Interviewer: The target is a polyhydroxyalkanoic acid system family protein from Burkholderiales, possibly just one domain of it: MPVLHIRRSHALGLDRARELAARWTAEAEARFGMRCSPQPGEGADIVRFQRSGVQGELRVAADCFSLEARLGLVLGAFAPRIQAEIEANLDQLLAGEAGLPPATP

The starting binder is a nanobody: EVKLVESGGGLVQPGGSLRLSCAASGSGSFLFIMGWYRQTPGKQRDLVADINIFGDTNYGDSVKGRFTISRDNTKNTVYLQMNSLKPEDTAVYYCYGRRVLSPFYWGQGTQVTVSS

This is the structural model for those sequences.
Amino acid sequence: MPVLHIRRSHALGLDRARELAARWTAEAEARFGMRCSPQPGEGADIVRFQRSGVQGELRVAADCFSLEARLGLVLGAFAPRIQAEIEANLDQLLAGEAGLPPATP
Amino acid sequence: EVKLVESGGGLVQPGGSLRLSCAASGSGSFLFIMGWYRQTPGKQRDLVADINIFGDTNYGDSVKGRFTISRDNTKNTVYLQMNSLKPEDTAVYYCYGRRVLSPFYWGQGTQVTVSS
């Protein structure tokens, strides 16, 4: 059973990272039929997600996202392509969330 | 860059059938949601059907029971089987796709015309 491991550093801070994770969770439930279980913690949250054929967790920290997903047999055949697409998608999302502090006077 | 190419459109009589195909290619072409919108002149694009990588489907009300969407993940291709076609199904059909929280990627469109 293939397991995907994806990690990306970021500089969003915990509040913005939580906001992005909440949007991801809402779409995962609405469009992909997942049950998502957020478990807030000190300094990092764990969002467990599952449906038939997939289970895993997303770790949400102030400076990184870490995704682990276990794929069932059908999707497991596409594991390298799924991993590449999740990595590209996460890179795109993080670039869209990137912001610069206001310039000093 | 993702490229979506539709095929299978054409002219058909009322009550007839057509099958549309949309192949995704290029960098990032394993899109988690793929499907079809359609547009008649002067109107907004309307959802026809979509399907995710797990096979879960969503249909517009006017096509339920007549259209069937399916997906072949090995070919990055989505299919729309359109049965019992009506003149009101006449439109340009656009393939679309997206990742999670991403913008829509659109094909060029294929014309479907249902008339006697």

Numbering is sequential along each chain, not an antibody scheme. Where does the nanobody sit?

Designer: On a largely helical surface, where the target's W24, F32, L75, F78, I82 and L93 lie among charged residues such as E27, R31, R51 and E85. All structures and outcomes here are computed predictions, not measurements. Each round modifies the baseline, meaning the best design so far.

Interviewer: The opening round combines G28N, F32D, F54Y and L101S. On the target, G28 grazes E85, binder F32 meets F32, I82, E85 and I86, F54 meets F32, M34, R51, V54 and L75, and L101 meets R23, W24, E27 and L93. Explain what this does to binding.

Designer: It severely impairs predicted binding, leaving no reliable pose. Putting polar groups into several greasy contacts is plausibly costly, but no single replacement can be blamed.

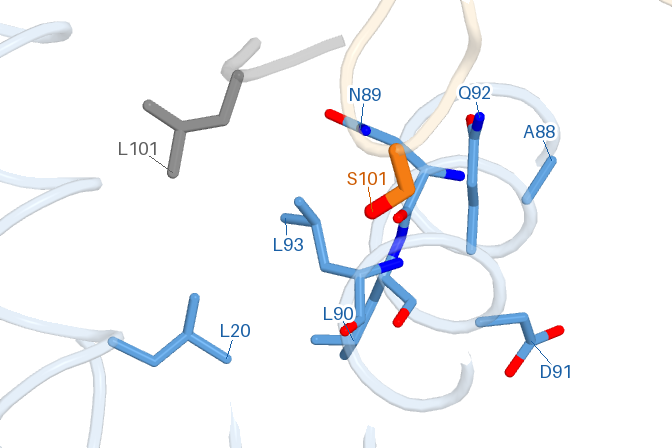
L101S laid onto the baseline pose near target L20, N89 and L93, with the old side chain gray, the new one orange and target residues blue. These views use one predicted model apiece and draw its polar contacts as dashes; the description keeps to bonds found in a majority of the models.

Interviewer: Next come F32S, I33F, R99W and P103V. Binder F32 sits as before. I33 touches target R31 and F32, R99 forms a salt bridge with target E85, and P103 brushes target Q92. True or false: this variant would outperform the baseline.

Designer: False, it is predicted to underperform. S32 retains only target F32, F33 keeps the same partners, W99 lies against target E85, I86 and N89, and V103 has no steady contact. Lost nonpolar packing and the lost charge pair may both contribute.

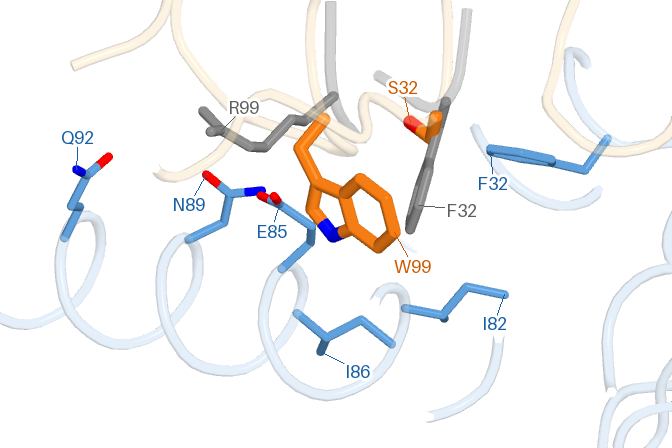
R99W and F32S with target F32, I82, E85, I86 and N89.

Interviewer: F30, in CDR1, rests against target F78, R81 and I82. Following F30S alone, how does the binder compare with the baseline?

Designer: It is predicted to bind far worse, and cannot be placed with confidence. Serine presumably leaves bare the patch that the ring covers.

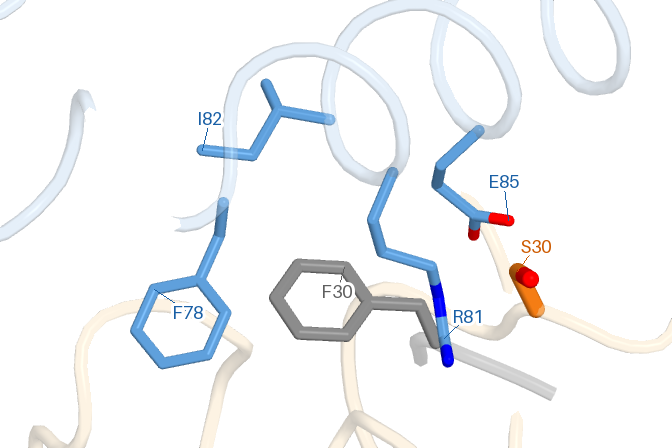
F30S with target F78, R81, I82 and E85.

Interviewer: N58, in CDR2, has no steady contact with the target. Does N58R sacrifice binding strength?

Designer: No, predicted strength improves, and this becomes the baseline. Binder S29 gains a backbone hydrogen bond to target E85, but R58 itself sits near target R31, a like charge. The contacts don't really explain the gain.

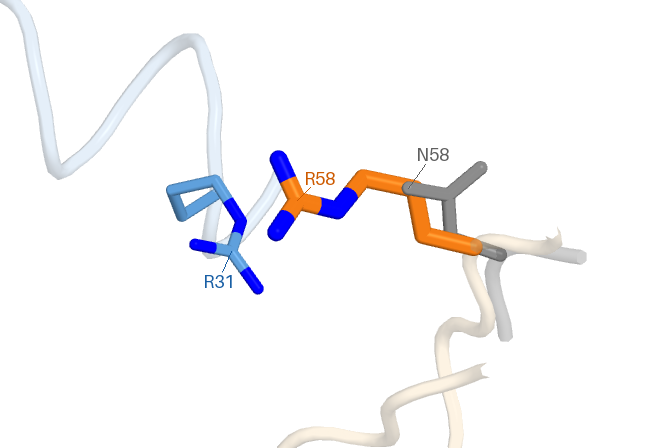
N58R with target R31.

Interviewer: Now L31K, F32L, L101M and S102L. L31 has no steady partner, while binder F32 and L101 have the contacts I gave earlier. S102 skims target N89 and Q92. Is binding up, down or flat?

Designer: Up, by prediction, and all four carry forward. K31 forms a salt bridge with target E85. L32 keeps target F32 and E85, while binder I53 picks up target I82. M101 lies against target R23, W24 and L93, and L102 against Q92 and L93. The new charge pair and wider nonpolar cover may outweigh the loss of backbone hydrogen bonds at binder positions 29 and 101, though the credit can't be divided.

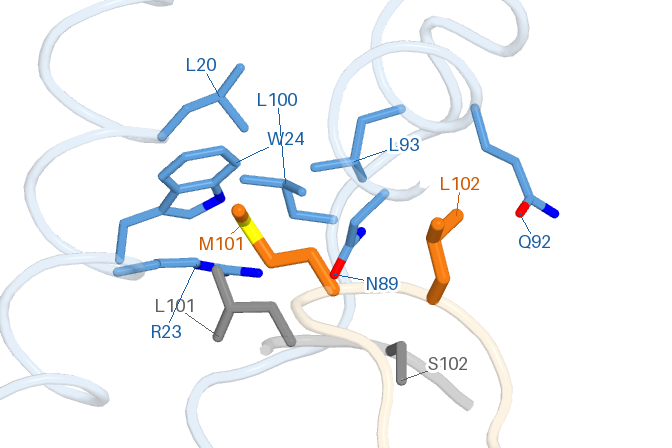
L101M and S102L with target R23, W24, Q92 and L93.

Interviewer: In this baseline, F30 contacts target F78 and R81. What's the likely effect of F30N?

Designer: Likely a large loss in binding, with no dependable pose predicted. A small polar amide is probably a poor substitute for a ring beside target F78.

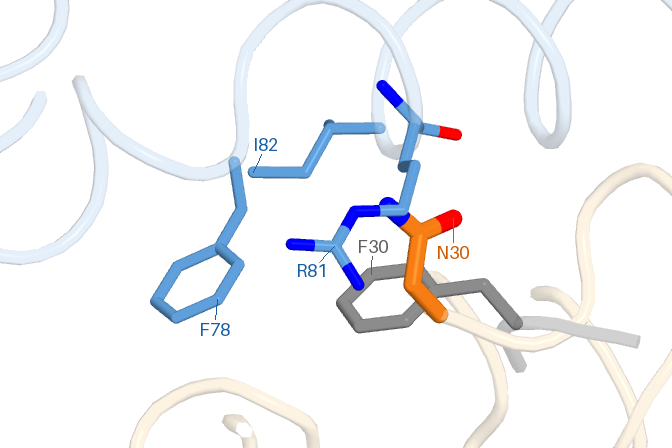
F30N laid onto the baseline pose, with target F78, R81 and I82.

Interviewer: N52, in CDR2, hydrogen-bonds to the backbone of target R31 and touches target F32. Explain what N52Y does.

Designer: It sharply impairs predicted binding, and the placement becomes uncertain. Tyrosine may be too bulky here, and its hydroxyl probably cannot reproduce the short amide's bond to the backbone.

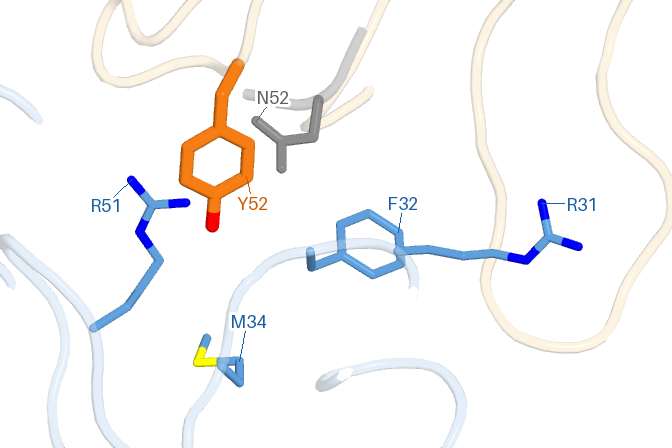
N52Y with target R31, F32, M34 and R51.

Interviewer: Consider F54Y, R99T, V100T and L102Y. On the target, F54 sits among F32, M34, R51, V54 and L75. R99 pairs with E85, touches A88 and N89, and hydrogen-bonds to Q92. V100 touches E27 and bonds through its backbone to N89, while L102 covers Q92 and L93. True or false: this would beat the baseline.

Designer: False, it is predicted to fall far short, without a trustworthy pose. Both variants containing F54Y fare badly, so a hydroxyl may be unwelcome in that mostly nonpolar pocket. Each carries other replacements, however, so that is only a suspicion.

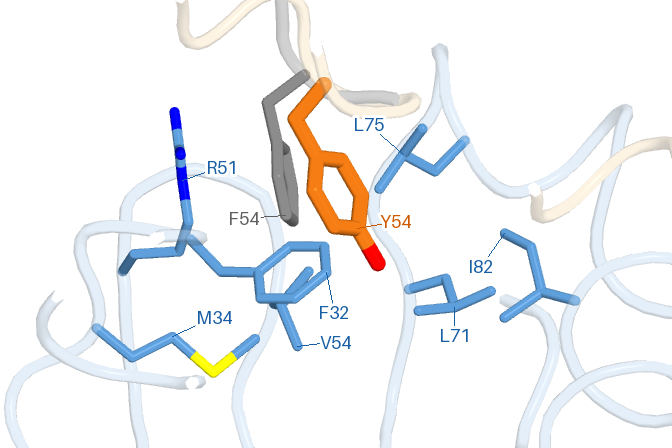
F54Y laid onto the baseline pose, with target F32, M34, R51, V54 and L75.

Interviewer: Take V100T alone, at that CDR3 position beside target E27 and N89. How does it compare with the baseline?

Designer: It is predicted to bind worse. T100 hydrogen-bonds to target W24 and N89 and touches W24 and F32, but binder L102 leaves target Q92 and L93. The new bonds may not repay the cost of burying a hydroxyl and shifting the loop.

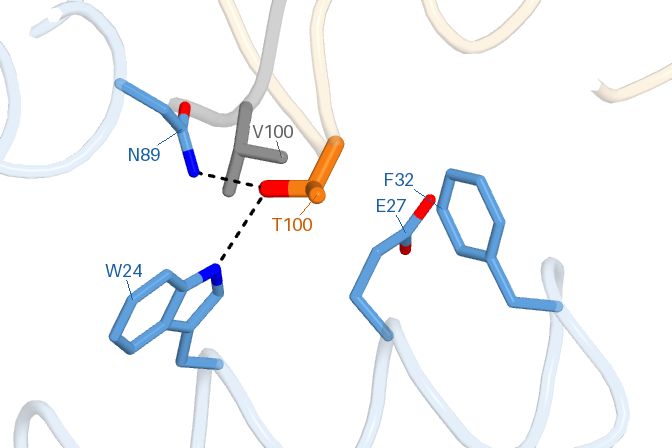
V100T, with the old binder laid onto the new pose, beside target W24, E27, F32 and N89.

Interviewer: R98, also in CDR3, forms a salt bridge with target E27 and lies near target R31. Does R98Y sacrifice strength?

Designer: No, computed strength improves, giving a new baseline. Y98 hydrogen-bonds to target E27 and lays its ring against target R31 and F32. Binder Y96 gains a hydrogen bond to target R31, although R99 loses its salt bridge with target E85. Tyrosine seems to suit this mixed spot because it keeps a polar link, adds packing and removes a repulsion.

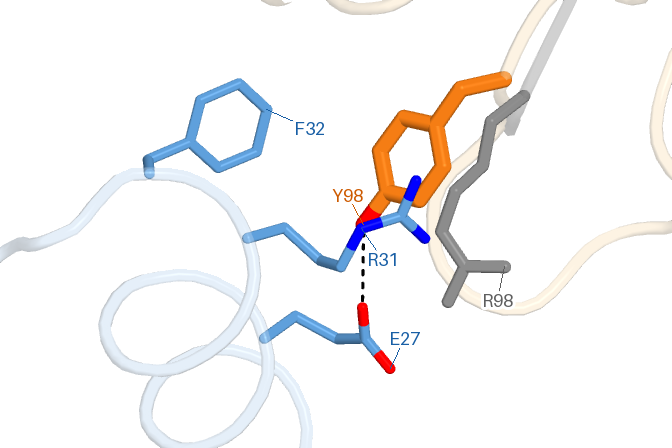
R98Y with target E27, R31 and F32.

Interviewer: Then come K31L, Y98R, M101L and F104P. On the target, K31 pairs with E85, Y98 engages E27, R31 and F32, M101 covers R23, W24 and L93, and F104 grazes R31. Up, down or flat?

Designer: Down, in the prediction. L31 only brushes target E85, and R98 regains its salt bridge along with the like charge nearby. L101 keeps methionine's partners, P104 has no steady contact, and Y96 loses its hydrogen bond. The reversions at 31 and 98 are plausible causes, but neither is isolated here.

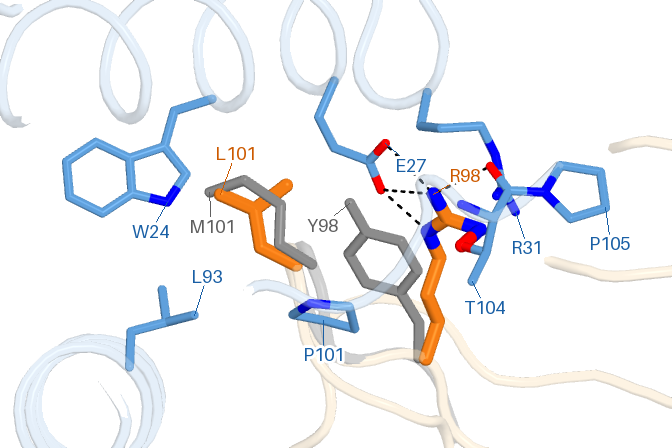
M101L and Y98R with target W24, E27, R31 and L93.

Interviewer: F30 now touches target F78, R81 and I82. What's the likely effect of F30I?

Designer: Likely a steep loss, with no convincing modelled pose. Isoleucine is nonpolar yet fares badly, like serine and asparagine. That suggests the position needs the ring's size or flat shape, beyond mere greasiness.

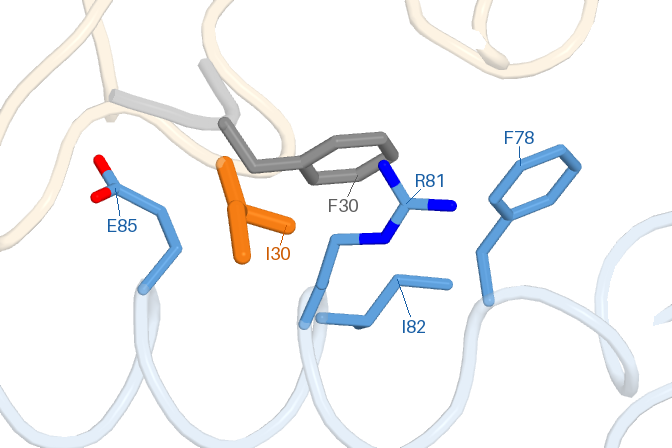
F30I laid onto the baseline pose, with target F78, R81 and I82.

Interviewer: Another round brings G28R, L32N, Y98P and Y105F. On the target, G28 skims E85, L32 meets F32 and E85, Y98 holds E27, R31 and F32, and Y105 brushes Q92. Explain the effect.

Designer: It greatly impairs predicted binding, and no pose is credible. Proline removes the tyrosine's ring and hydroxyl and may distort CDR3, while asparagine makes a nonpolar contact polar. Any of the four could contribute.

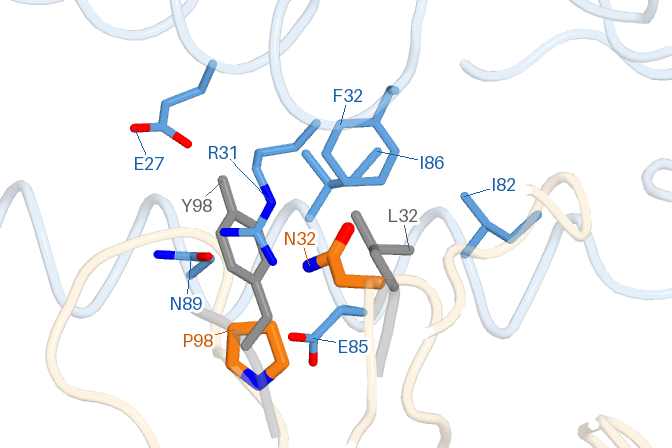
L32N and Y98P laid onto the baseline pose, with target E27, R31, F32 and E85.

Interviewer: R99 currently hydrogen-bonds to target Q92. True or false: R99M would outperform the baseline.

Designer: False, it is expected to underperform. M99 rests on target N89 without that bond. Binder N73 also loses its backbone bond to target R81, and Y98 slips off target F32. Arginine's long polar reach appears useful even without a salt bridge.

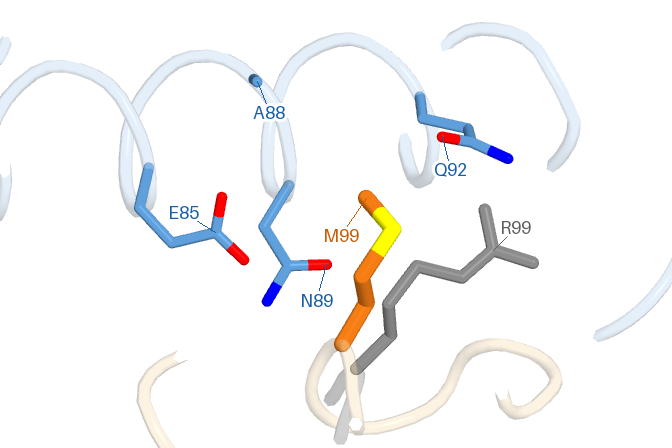
R99M with target E85, A88, N89 and Q92.

Interviewer: Now G28V, L32V, D56Q and F104H. On the target, G28 grazes E85, L32 touches F32 and E85, D56 forms a salt bridge with R51, and F104 skims R31. How does this variant compare?

Designer: It is predicted to bind worse than the baseline. V28 gains target A84, E85 and A88, but V32 reaches only target F32. Q56 makes just a hydrogen bond to target R51, and H104 has no steady partner. The shorter side chain at 32 and the lost charge pair may outweigh the added packing.

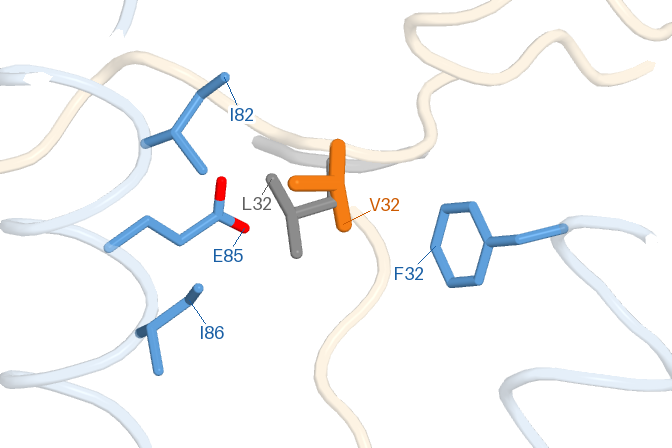
L32V with target F32, I82, E85 and I86.

Interviewer: G28 has only that glancing contact with target E85. Does G28L alone sacrifice strength?

Designer: No, predicted strength is about the same, and the baseline keeps glycine. L28 reaches target A88, a peripheral contact that apparently adds little.

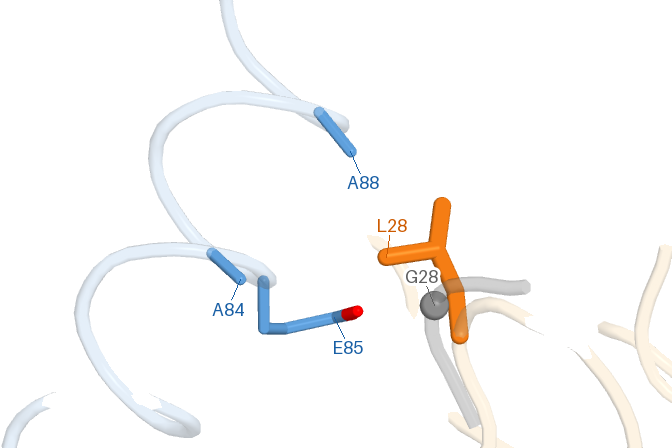
G28L with target A84, E85 and A88.

Interviewer: Which design comes out best overall?

Designer: The one carrying L31K, F32L, N58R, R98Y, L101M and S102L. It is predicted to bind far better than the start, with a confidently modelled interface: EVKLVESGGGLVQPGGSLRLSCAASGSGSFKLIMGWYRQTPGKQRDLVADINIFGDTRYGDSVKGRFTISRDNTKNTVYLQMNSLKPEDTAVYYCYGYRVMLPFYWGQGTQVTVSS

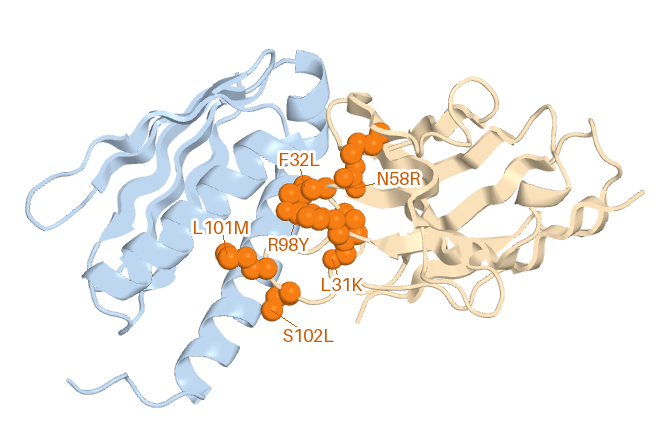
The whole final complex, with the target pale blue, the binder pale orange and side chains that differ from the start as orange spheres.

Interviewer: What does this target want from a binder?

Designer: The predictions favor nonpolar anchors with well-placed polar partners. The clearest cases are phenylalanine at binder position 30, against target F78, R81 and I82, and tyrosine at 98, spanning target E27, R31 and F32. They also favor a compact N52 bonding to the target backbone, a nonpolar V100 and a long, polar R99. R58 helps for unclear reasons.

With support only from combined replacements, they favor F54 in its pocket, leucine at 32, M101 and L102 over target L93, and charge pairs from K31 to target E85 and from D56 to target R51.

They argue against giving up the ring at 30, putting a bulky ring at 52 or adding a hydroxyl at 100, and more tentatively against small or polar residues at 32. Extra contacts alone, as at 28 and 100, do not guarantee better predicted binding.